The target is the guanine nucleotide exchange factor MSS4 from Pancrustacea, possibly a single domain of it: MPDCSENYENEISEGHNVRSIKCKFCNSIILKPSVASFTTVQFQLPLMKQTGGTNHPETEELSLFWMVTDMLMFENVGFSNTVGNNKYLTCADCEAGPIGYYDLSSKKSYVALSRVKHC

The starting binder is a nanobody, numbered sequentially along its chain, as is the target: QVQLVESGGGLVQPGGSLRLSCAASGFTFIRFAMAWFRQAPGKEREGVSWLKRGGGSATYVDSVKDRFTISRHNANNTVYLQMNMLKPEDTAIYYCAAMPGDLGIEDEELYFYWGQGTQVTVSS

All structures and binding effects described here are inferred by computation, and none has been measured.

What does P100V+L103I do to the starting nanobody? Predicted binding is weaker. Both mutations put β-branched hydrophobic side chains into CDR3, the third binding loop, and one removes a proline's constraint on the backbone. Neither the start nor this variant has a reliable placement on the target, so no contact explains the difference.

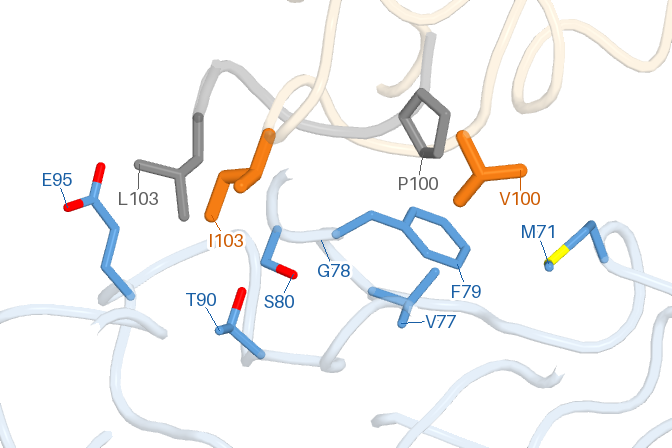
P100V+L103I near target M71, V77, F79, T90 and E95, with old side chains gray, new ones orange and target residues blue. Throughout, dashed lines are the polar contacts of just the one model drawn; only those that persist from model to model count as bonds in the text.

How does R31S+L103N fare? It weakens predicted binding. The binder gives up a positive charge in CDR1 and a hydrophobic side chain in CDR3 for two small polar groups. Its position remains uncertain, and the loss cannot be assigned to either mutation.

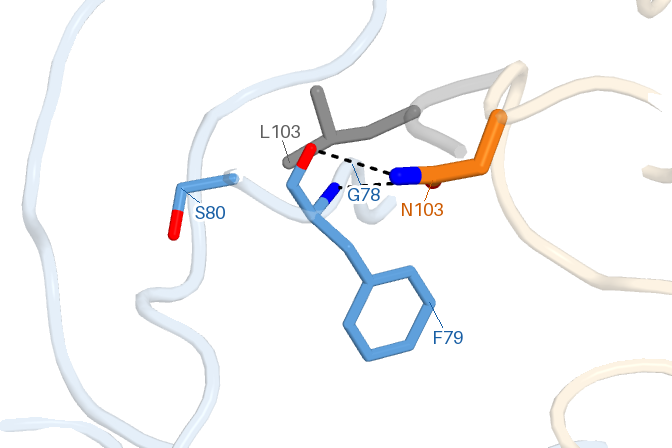
L103N near target G78, F79 and S80, with the old binder laid onto the new pose.

What about R31Y+Y113L, which adds an aromatic ring to CDR1 and takes one from CDR3? Again, predicted binding is weaker than for the start. Tyrosine can donate a hydrogen bond but lacks arginine's charge, and leucine offers less flat surface than tyrosine. Without a dependable pose, it is unclear whether either difference matters.

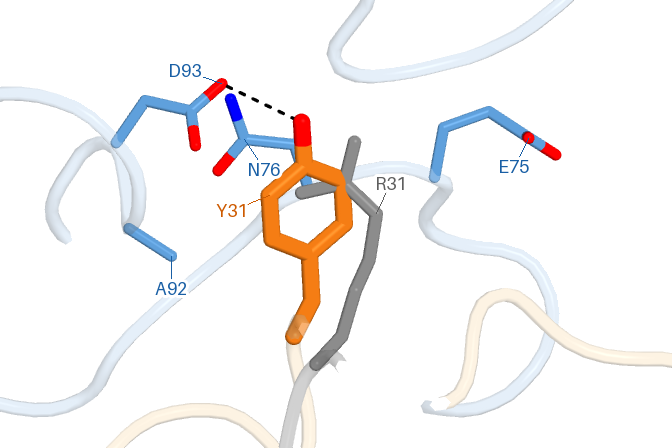
R31Y with target E75, N76, A92 and D93.

What happens with G101N+L103I? The result is weaker predicted binding. Glycine allows backbone angles that most residues resist, so asparagine may reshape CDR3, while isoleucine moves the branch at 103 closer to the backbone. There are no trustworthy contacts against which to check these ideas.

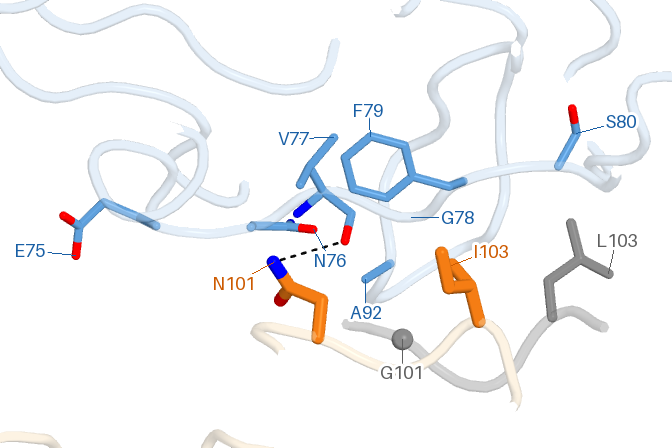
G101N+L103I beside the target stretch from E75 to S80, and A92.

Where does R31P+P100E lead? Binding is predicted to be weaker. The pair stiffens CDR1, frees the backbone of CDR3 and makes the binder more negative, by removing an arginine and adding a glutamate. The model still cannot place the nanobody with confidence, so the cause stays open.

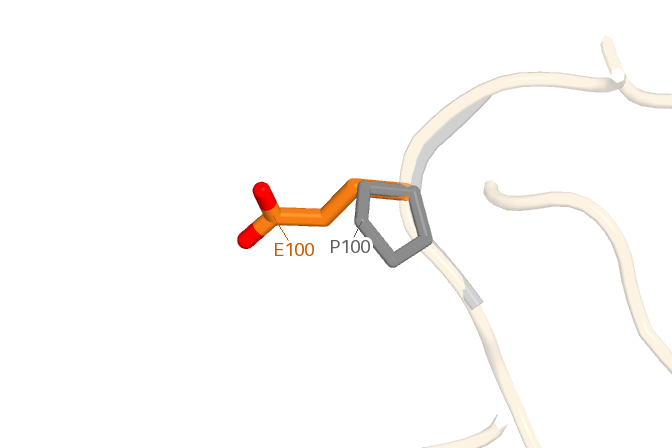
P100E, with the old binder laid onto the new pose and no target residue close enough to draw.

What is the effect of G101M+L110M? Predicted binding comes out weaker, and the start remains the running best. Methionine is flexible and can mould itself to a hydrophobic patch, but having two more in CDR3 yields no well-defined complex to interpret.

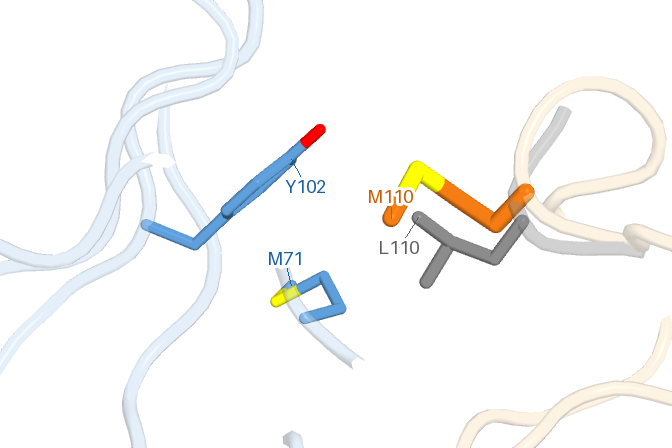
L110M near target M71 and Y102, with the old binder laid onto the new pose.

And D107S on its own? Predicted binding is much stronger, and this variant becomes the running best. The nanobody now takes a definite position, in which its S107 forms a hydrogen bond with target N81. Serine's small hydroxyl suits an asparagine amide, which can both donate and accept such bonds.

One hydrogen bond seems too little to explain so large a change. The binder's CDR3 is rich in acidic residues, and the target site carries E75, D93 and E95, so removing a negative charge may also ease repulsion or let the loop settle.

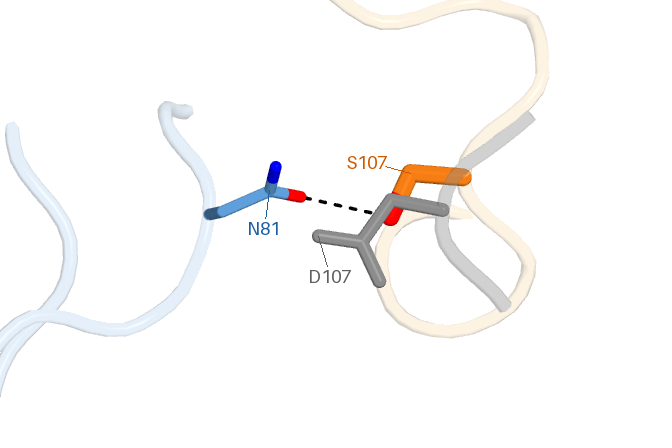
D107S with target N81.

With S107 carried forward, what does G101A+L110Y do? It makes predicted binding much weaker, and the defined pose is lost. In the running best, binder G101 grazes target V77 and A92, while L110 rests against target F79, S80 and K87. A methyl group at 101 may crowd a close approach, or tyrosine may be too large for the leucine's place. This pair cannot tell the two apart.

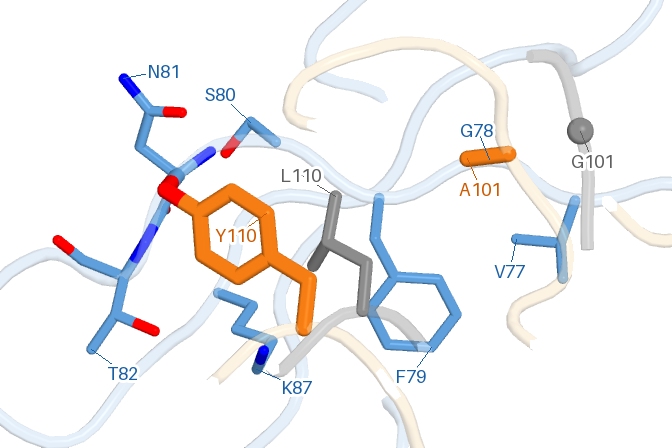
G101A+L110Y among target V77, F79, S80, N81 and K87.

How does the running best respond to R31P+L103V? Predicted binding becomes far weaker, with no reliable pose. Binder R31 had been lying against target E75, hydrogen bonding to its backbone and forming a salt bridge with target D93. Proline can supply neither the charge nor the hydrogen bond. Binder L103 only brushed target F79, T90 and E95, so losing the arginine is the likelier cause, though it is not tested alone.

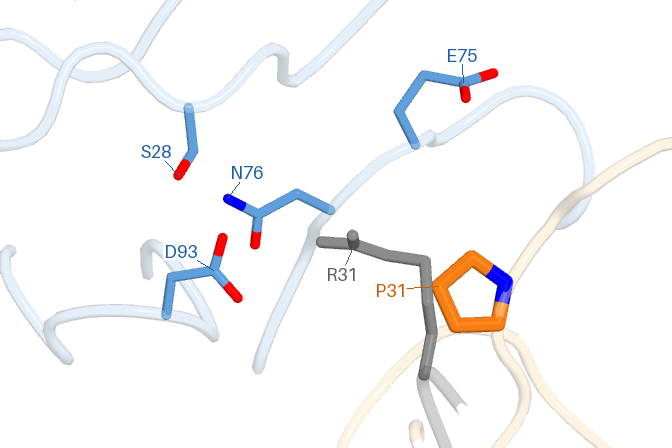
R31P with target S28, E75, N76 and D93.

What comes of G26L+L110F? Much weaker binding is predicted, and the placement again becomes uncertain. Binder G26 in CDR1 makes only slight contact with target L72, but replacing a glycine can strain a loop. At 110, a rigid ring replaces the leucine that fitted against target F79, S80 and K87. Both variants with an aromatic residue here lose the pose, which suggests a shape restriction, although each also replaces a glycine.

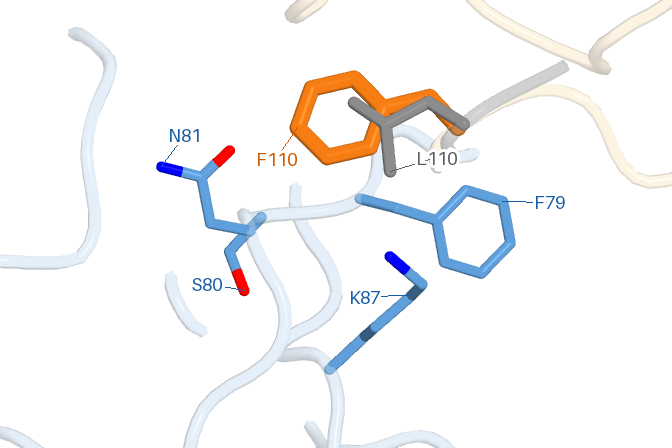
L110F with target F79, S80, N81 and K87.

What does the single mutation F32T change? Predicted binding is far weaker, and the nanobody no longer docks convincingly. Its F32, in CDR1, had been pressed against M71 in a target helix. Threonine is shorter and more polar, and probably cannot cover that hydrophobic side chain or support the neighbouring loops as the ring does. Here the loss can be pinned on one position.

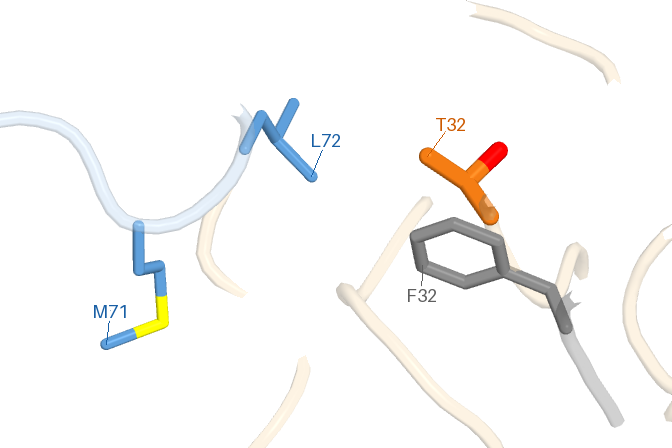
F32T with target M71 and L72.

How does D102Y+Y113T compare with the running best? It is much weaker in predicted binding and has no dependable pose. Binder D102 has no lasting contact to lose, whereas Y113 covers target M71 and L72. Shrinking that ring to threonine resembles F32T and plausibly uncovers the same hydrophobic patch. The bulky tyrosine at 102 may contribute too.

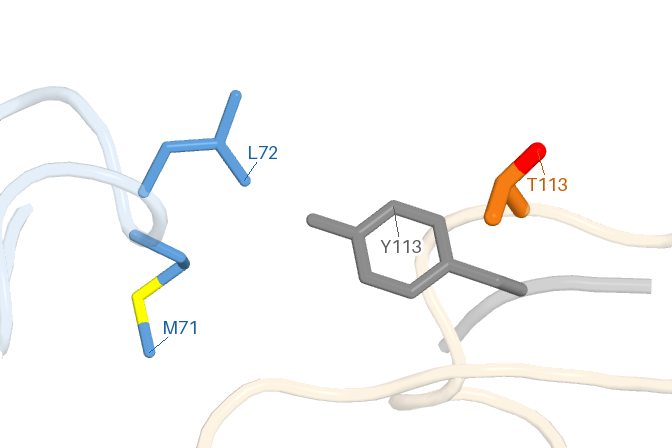
Y113T with target M71 and L72.

What follows from P100M+G104N? Predicted binding is stronger, and both mutations join the running best. Binder P100 already sat against target M71 and F79; methionine keeps those contacts and reaches V77 as well. Binder N104 lightly touches target F79, S80 and N81, where glycine had no consistent partner, and binder F112 gains contact with target K87. A long, flexible side chain plausibly fills the hydrophobic patch better than proline, but the two mutations share the credit.

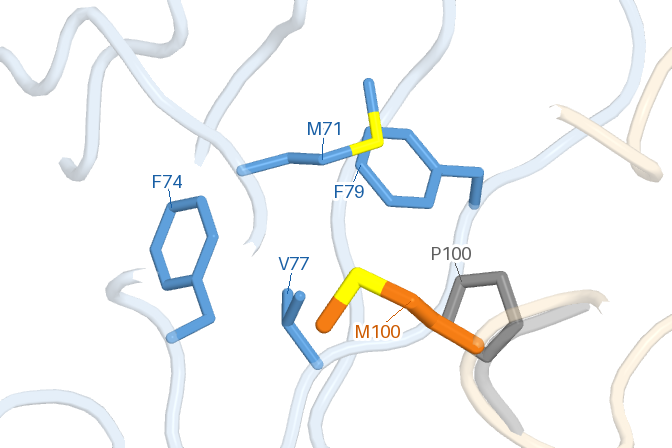
P100M with target M71, F74, V77 and F79.

What does D102S+Y113F do on this background? It strengthens predicted binding, and this pair is carried forward too. Binder F113 keeps tyrosine's contacts with target M71 and L72, without a hydroxyl beside those nonpolar residues. Binder S102 just reaches target E95, a neighbour that aspartate's charge would suit poorly.

Elsewhere, binder R53 in CDR2 gains a hydrogen bond to target N76 and L103 settles against target E95, while M100 lets go of target V77. Less charge repulsion and a better hydrophobic match are both reasonable explanations, and neither is isolated.

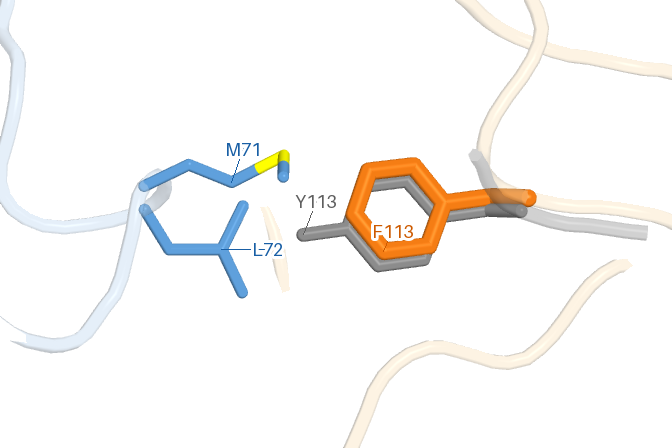
Y113F with target M71 and L72.

What about S102L+F113Y? Predicted binding is much weaker. The restored tyrosine still covers target M71 and L72, and binder L102 skims target A92, D93 and E95, a largely acidic setting for a hydrophobic side chain. Binder M100 regains target V77 but loses M71 and F79, suggesting that CDR3 shifts. Since earlier running bests held their pose with Y113, the leucine is the more natural suspect, though the hydroxyl may also have a cost.

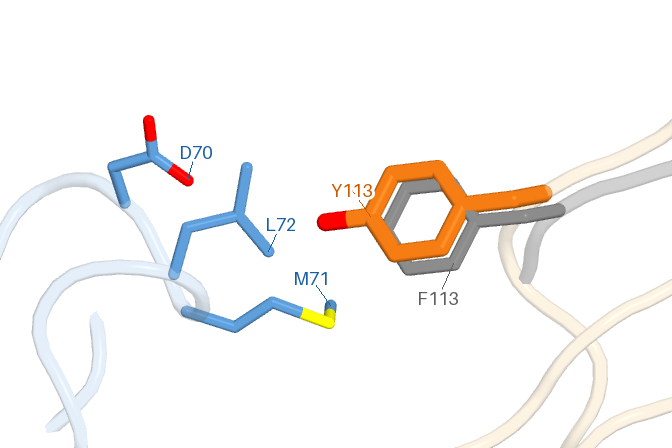
F113Y with target D70, M71 and L72.

What is the outcome of M100V+L103R? Predicted binding turns far weaker. Binder V100 still meets target M71 and F79 but misses F74, which methionine reaches in the running best. Binder R103 keeps contact with target T90 and trades leucine's packing on E95 for a salt bridge. An exposed salt bridge often gains little, because both charges must shed water, and this one apparently cannot offset the poorer packing. Either mutation could be responsible.

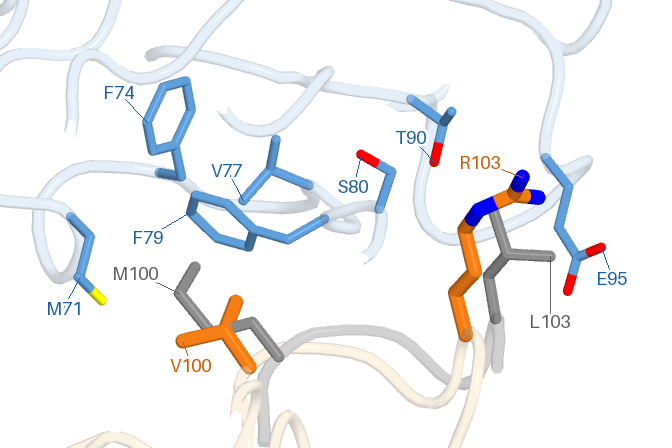
M100V+L103R with target M71, F74, F79, T90 and E95.

How does S102T+L110I turn out? Binding is predicted to be much weaker. Binder T102 adds a hydrogen bond to the backbone of target A92, but I110 only skims target F79, S80 and N81, where leucine sat firmly against F79, S80 and K87.

Binder E109 gains a backbone hydrogen bond with target K87, and F112 meets target Y102. However, binder M100 loses target M71 and F79, and R31 stops packing against target E75. Branching close to the backbone at either mutated position may displace the loop, and the new hydrogen bonds do not seem to compensate.

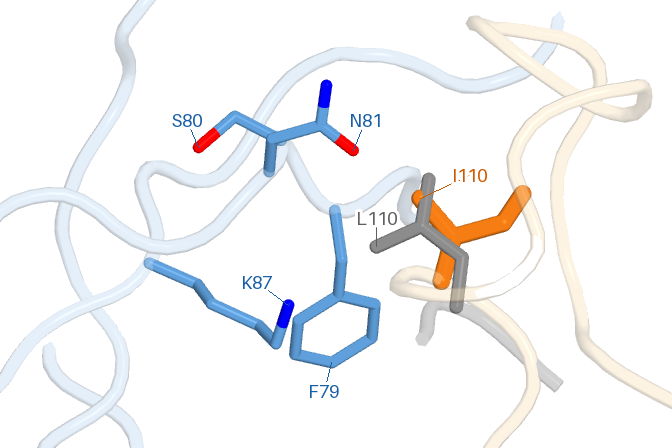
L110I with target F79, S80, N81 and K87.

The best design overall carries P100M+D102S+G104N+D107S+Y113F. It has a confidently modelled interface and far stronger predicted binding than the start. Its sequence is: QVQLVESGGGLVQPGGSLRLSCAASGFTFIRFAMAWFRQAPGKEREGVSWLKRGGGSATYVDSVKDRFTISRHNANNTVYLQMNMLKPEDTAIYYCAAMMGSLNIESEELYFFWGQGTQVTVSS

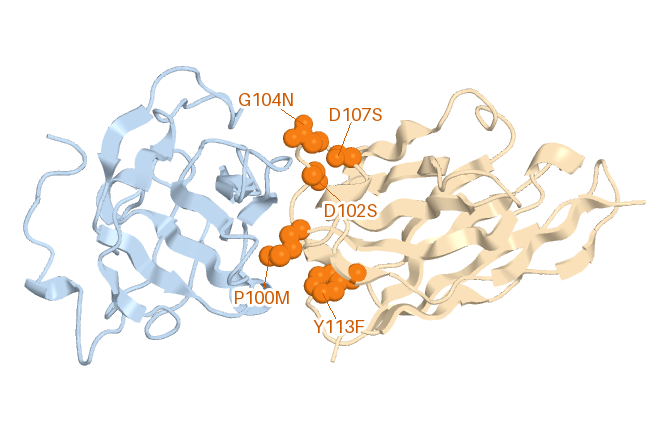
The final complex, with the target pale blue, the binder pale orange and side chains that differ from the start as orange spheres.

For this target, the predictions favor a binder that covers the hydrophobic surface formed by M71, L72, F74 and F79. Aromatic rings at binder positions 32, 112 and 113 do this together with a long, flexible methionine at 100. Leucine suits binder position 110, against target F79, S80 and K87, and position 103, against target T90 and E95.

Around that core, the predictions favor matched polar partners. In the best design, binder R31 forms a salt bridge with target E75, R53 pairs with target D93 and N76, and E109 with target K87 and T82. Small, neutral serines are preferred to aspartates at 107, beside target N81, and less certainly at 102, near target E95.

The clearest thing to avoid is trading the ring at binder position 32 for a small polar residue. Evidence from paired mutations also argues against shrinking 113, removing R31, replacing G26 or G101, enlarging S102, shortening M100, and putting an aromatic or β-branched residue at 110. An extra salt bridge or hydrogen bond is not predicted to pay when it comes with a loss of hydrophobic packing.